# A nanobody against a RidA family protein

The target was a RidA family protein from Bradyrhizobium.

Target sequence: MSTTHESRPRFSPARRVPLGPSGDLLFLSGSLCVDEDARDNIELQTRRIFERIARVLGKHGALLSDIVKTTAFLTDLTDYDGFNRARVEIFIDAKEPPASTAIGAGSLLGVGTRVEIEAVAFVPSR

Starting nanobody (VHH), numbered sequentially along the chain: EVQLLESGGGEVQPGGSLRLSCAASGFTVDDSVMSWYRQAPGKQREWVSTIALGGGPKYAESVKGRFTISRDNAKNTLYLQMSSLRAEDTAVYYCAKAKTLLGVYRQDTLSWGQGTLVTVKP

All structures and binding effects here were computed rather than measured, and experiments might show something different.

## The nanobody's CDR loops

The first candidate combined Gly56Arg in the binder's CDR2 with Thr109Gly in its CDR3. The starting design had no reliable placement on the target, so neither original residue had known partners. The pair was predicted to weaken binding, and the start remained the running best. The variant could not be placed reliably either, which left the loss unexplained.

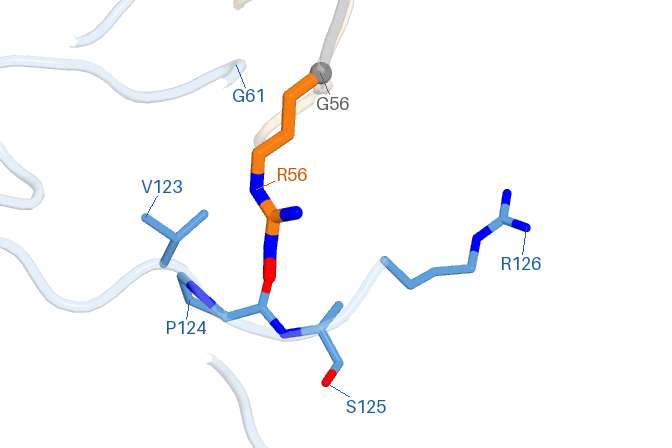
Gly56Arg near target Gly61 and Val123 to Arg126, with the old binder laid onto the new pose; the old side chain is gray, the new one orange and target residues blue. In every panel, a dashed line is a polar contact in that particular model; only those that persist from model to model count as bonds in the text.

Asp30Arg reversed the charge of a CDR1 residue whose contacts were likewise unknown. It was predicted to destabilize the complex and was set aside. The binding geometry stayed uncertain, so the result could not be traced to a particular charge on the target.

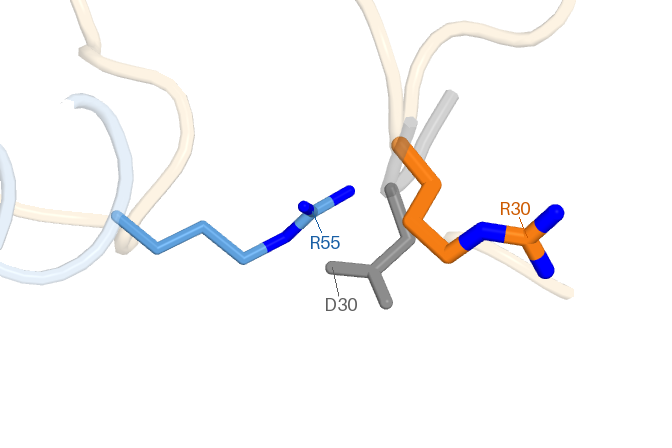
Asp30Arg, shown with target Arg55.

The next candidate paired Gly56Gln with Leu101Val in CDR3, again at positions without established partners. Predicted binding was weaker than for the start, and no dependable pose emerged. Both candidates that gave position 56 a side chain had lost ground, but each carried a second mutation that could have been responsible.

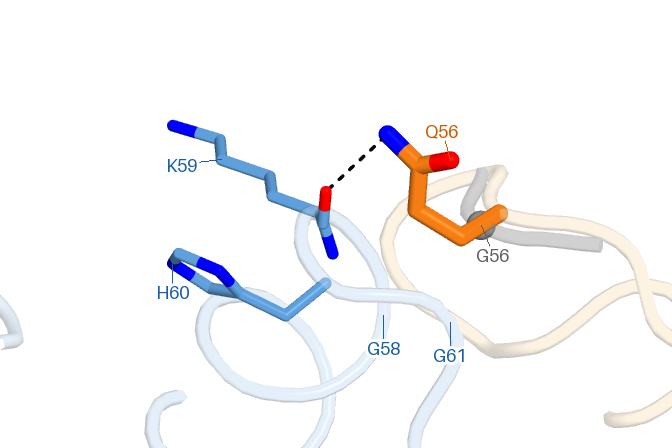
Gly56Gln beside target Gly58, Lys59, His60 and Gly61.

Ala52Val in CDR2 and Leu102Phe in CDR3 enlarged two nonpolar residues whose contacts were still undefined. Together they were predicted to destabilize the complex, and neither was kept. Extra bulk may have been unwelcome, although there was no trustworthy structure to show where.

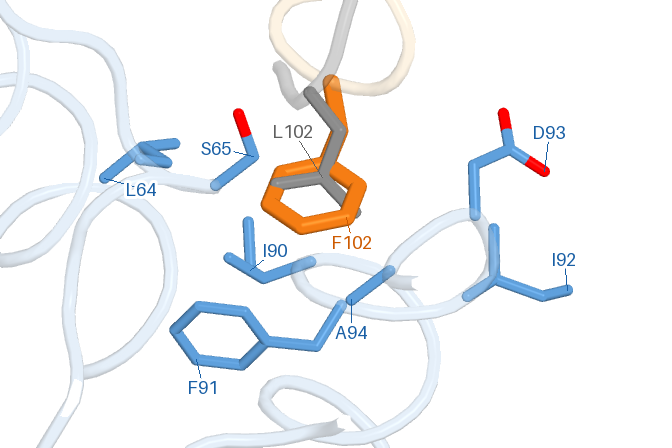
Leu102Phe with target Leu64, Ser65 and Ile90 to Ala94.

Gly54Gln replaced another CDR2 glycine with no assigned partner. This mutation alone was predicted to weaken binding, so the start stayed in place. The pose remained unresolved, but glycine takes little room and allows unusual backbone angles, and either property might have mattered.

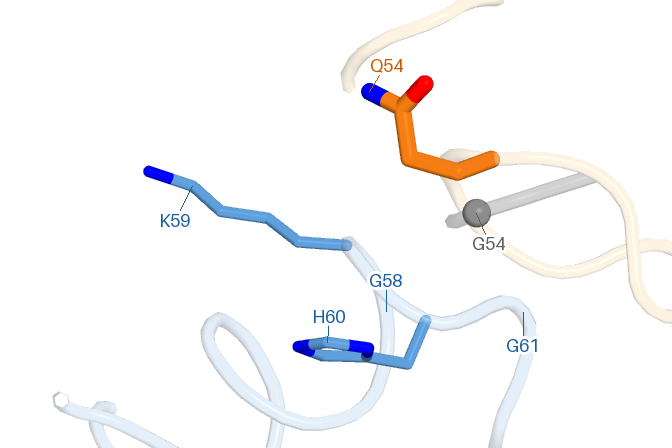
Gly54Gln near target Gly58 to Gly61, with the old binder laid onto the new pose.

Thr109Arg exchanged a short polar CDR3 residue, its contacts unknown, for a long, positively charged one. The mutation was predicted to strengthen binding, and this candidate became the running best. The nanobody now had a well-defined pose, in which Arg109 lay against target Asp93 and formed a salt bridge with it. Pairing with this acidic loop residue probably helped to settle the binder, something neither threonine nor the glycine tried earlier could offer.

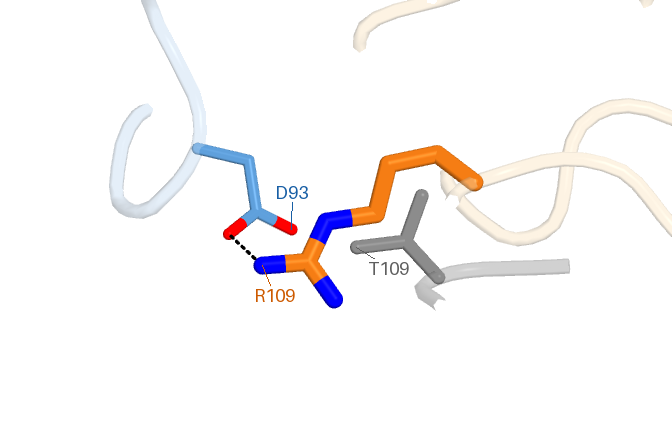
Thr109Arg with target Asp93.

## CDR2 and CDR3 along a target helix and nearby loops

With Arg109 carried forward, Gly54Trp altered a residue that had only grazed Arg55, Gly58 and Lys59 on a target helix. It was predicted to destabilize the complex severely, and the binder lost its defined placement. As with glutamine at this position, the likely difficulty was too little space beside the helix or a loop shape that depended on glycine.

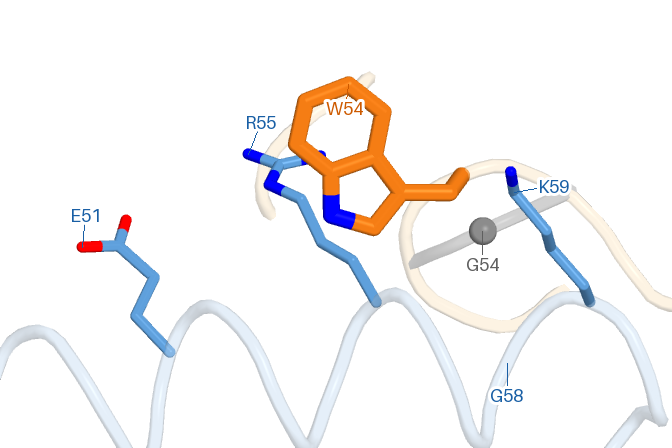
Gly54Trp laid onto the earlier design's pose, with target Glu51, Arg55, Gly58 and Lys59.

Leu101Pro and Gly103Ser came together in CDR3. The leucine had rested against target Glu51, while the glycine had brushed target Leu63 and Ser65. Weaker binding was predicted, and the pair was dropped. No reliable pose remained. Proline may have removed useful packing or constrained the loop, but its effect could not be separated from that of the serine.

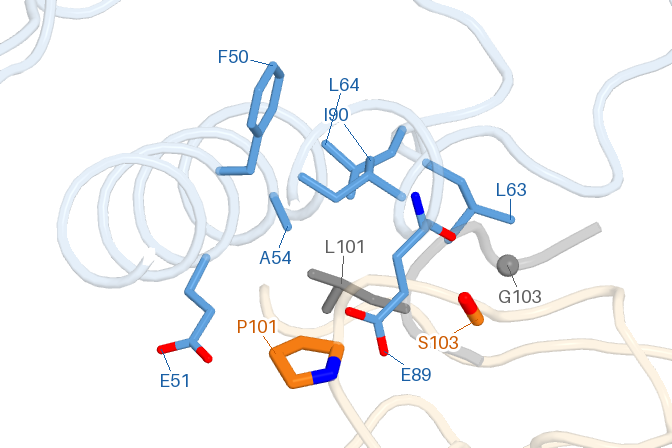
Leu101Pro and Gly103Ser among target residues including Phe50, Glu51, Ala54, Leu63 and Ile90.

Arg106Lys changed a CDR3 residue in faint contact with target Asp93. Predicted stability was essentially unchanged, and the running best kept its arginine. Lysine made the same marginal contact, suggesting that either positive side chain could serve in this pose.

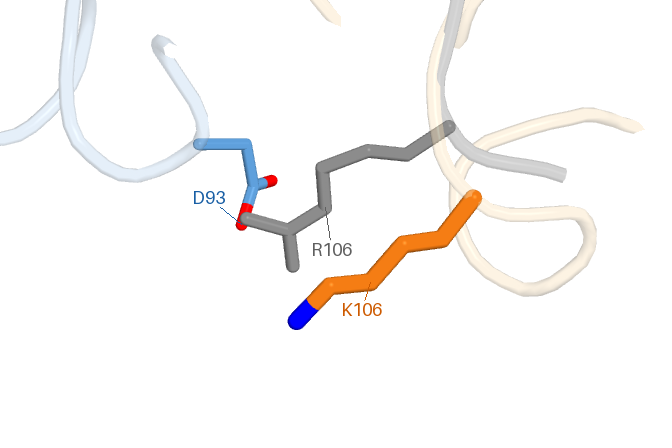
Arg106Lys beside target Asp93, with the old binder laid onto the new pose.

Another candidate joined Gly54Leu to Tyr105Glu. The glycine had skimmed target Arg55, Gly58 and Lys59, and the CDR3 tyrosine had just reached target Leu63. The combination was predicted to weaken binding greatly and left the pose uncertain. This agreed with the other replacements of Gly54, although a negative charge near the nonpolar Leu63 could also have contributed.

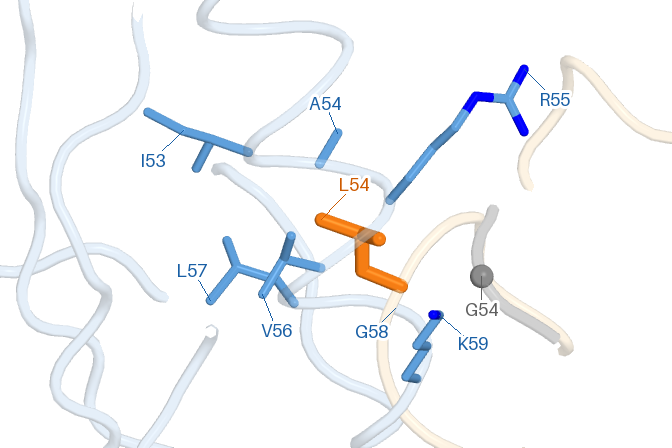
Gly54Leu laid onto the earlier design's pose, alongside target Ile53 to Lys59.

Leu101Trp put a large aromatic side chain where leucine had lain against target Glu51. A much less stable complex was predicted, with no dependable placement from which to read new contacts. The rigid indole was perhaps too bulky for the site. Valine and proline had also appeared here in unfavorable pairs, which hinted that leucine's shape mattered as well as its size.

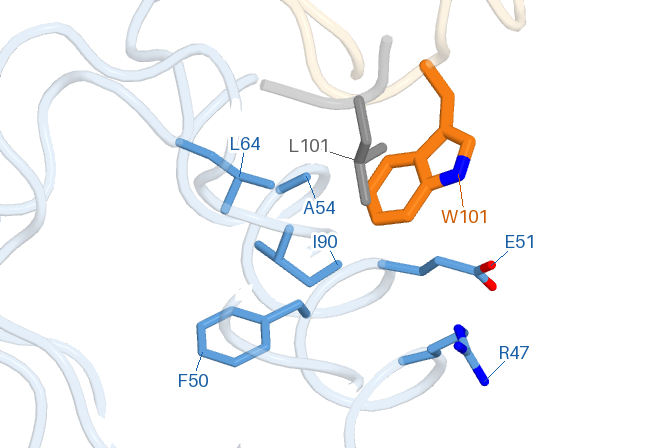
Leu101Trp with target Arg47, Phe50, Glu51, Ala54, Leu64 and Ile90.

Gly55Tyr replaced the middle of three consecutive CDR2 glycines, one that had made only slight contact with target Gly58. It was predicted to weaken binding sharply, and the Thr109Arg design remained the running best. The variant had no settled pose. Because Gly58 lacks a side chain, a loop can approach the helix closely there, and a tyrosine ring may have obstructed that approach.

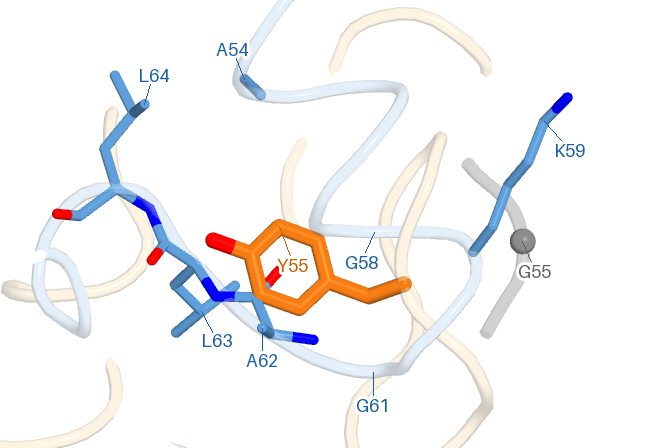
Gly55Tyr laid onto the earlier design's pose, near target Ala54, Gly58, Lys59, Gly61 and Leu63.

Tyr105Leu removed the aromatic ring that had lightly touched target Leu63. Predicted binding hardly moved, and the tyrosine was retained. Leu105 made no persistent contact with the target, while its neighbor Val104 gained one with target Asp93. The ring seemed dispensable in this pose, or its loss was offset by the new packing.

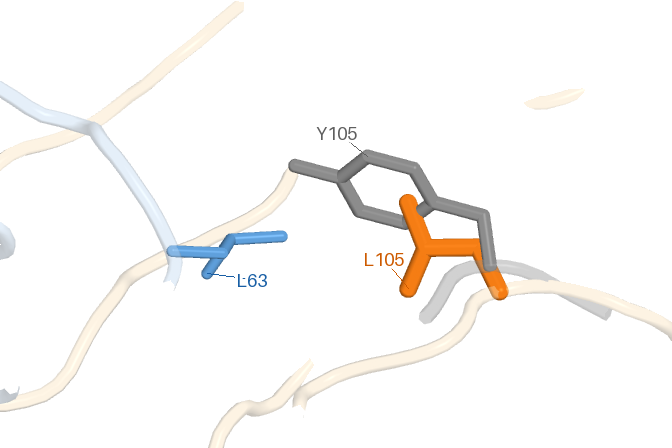
Tyr105Leu with target Leu63.

## CDR1 and the near end of CDR2

Val29Phe in CDR1 was combined with Ala52Ser in CDR2. The valine had made no lasting target contact, whereas the alanine had sat against target Gly58 and Gly61, where the helix gave way to a loop. The pair was predicted to stabilize the complex greatly, and both mutations joined Arg109 in the running best.

Phe29 also lacked a steady partner on the target, but Ser52 formed a hydrogen bond to the backbone of Gly61 and fitted against Gly61 and Leu63. The pose shifted as well. Binder Leu53 met target Gly58, binder Lys58 met target Leu63, and a backbone hydrogen bond with target Gly58 passed from binder Gly56 to Gly54. Binder Leu102 lost its contacts with target Leu64 and Ser65.

A small hydroxyl group plausibly suited this exposed backbone, and the valine tried earlier in a pair had no such group. Still, Phe29 might have reshaped the loops from within, so neither mutation could take the credit alone.

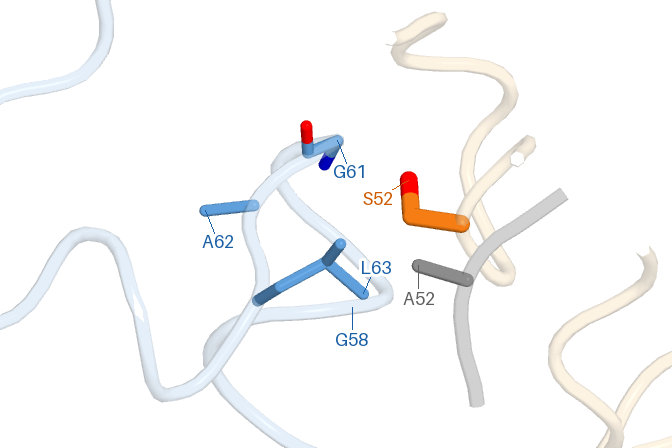
Ala52Ser with target Gly58, Gly61, Ala62 and Leu63.

On that background, Leu53Trp enlarged a CDR2 residue that had leaned on target Arg55 and Gly58. Stronger binding was predicted, and the mutation was kept. Trp53 preserved both contacts and extended to target Lys59, while Ser52 gained a hydrogen bond to the Gly58 backbone and gave up its contact with Leu63. The broad indole probably covered more of the shallow surface formed by the glycine and the hydrocarbon stems of arginine and lysine.

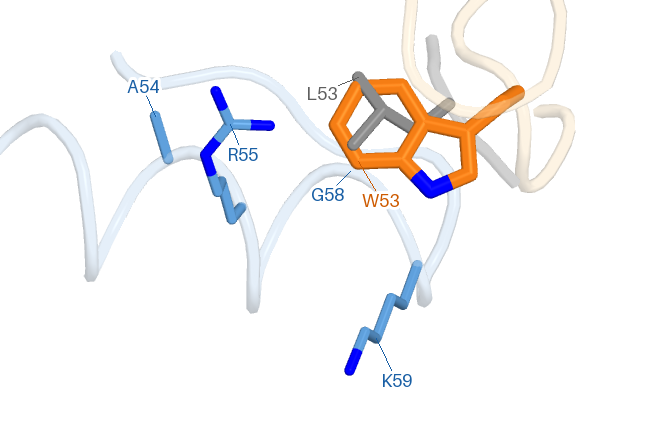
Leu53Trp with target Ala54, Arg55, Gly58 and Lys59.

## The interface as a whole

The best design overall carried Val29Phe, Ala52Ser, Leu53Trp and Thr109Arg. It was predicted to bind far more strongly than the start, through a confidently modeled interface.

Final sequence: EVQLLESGGGEVQPGGSLRLSCAASGFTFDDSVMSWYRQAPGKQREWVSTISWGGGPKYAESVKGRFTISRDNAKNTLYLQMSSLRAEDTAVYYCAKAKTLLGVYRQDRLSWGQGTLVTVKP

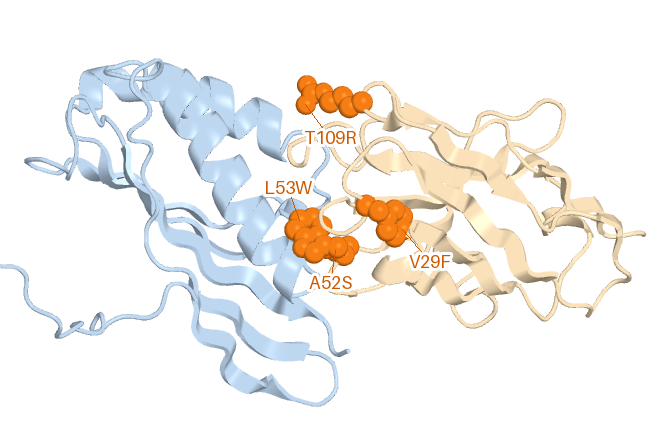
The whole final complex, with the target pale blue, the binder pale orange and the side chains that differ from the start as orange spheres.

The predictions favored a CDR2 that fitted closely around target Gly58. That meant a small hydrogen-bonding side chain at binder position 52 (tested only alongside Phe29), a broad aromatic one at 53, and glycine at 54, bonded backbone to backbone with the target. Nonpolar packing extended the interface. Binder Leu101 lay against target Ala54 and Arg55, and Leu102 against target Arg47, Phe50, Glu51 and Ile90, while binder Val33, Lys58 and Tyr105 gathered around target Leu63.

The favored design also matched the target's charges. Binder Asp31 formed a salt bridge with target Arg55, and binder Lys58, Arg106 and Arg109 did so with target Asp66, Asp93 and Glu89, respectively. Arg109 had thus changed partners, which suggested that a positive charge near these acidic residues mattered more than one exact pairing. Lysine at 106 and leucine at 105 were tolerated, at least before the pose shifted.

The predictions argued against glutamine or bulky side chains at binder position 54, tyrosine at 55, tryptophan at 101 and arginine at 30. Evidence against replacing Gly56, Leu102 or Gly103 was less direct, since it came only from paired mutations. Above all, bulk had to be in a suitable place: tryptophan strengthened predicted binding at position 53 and greatly weakened it one residue further along.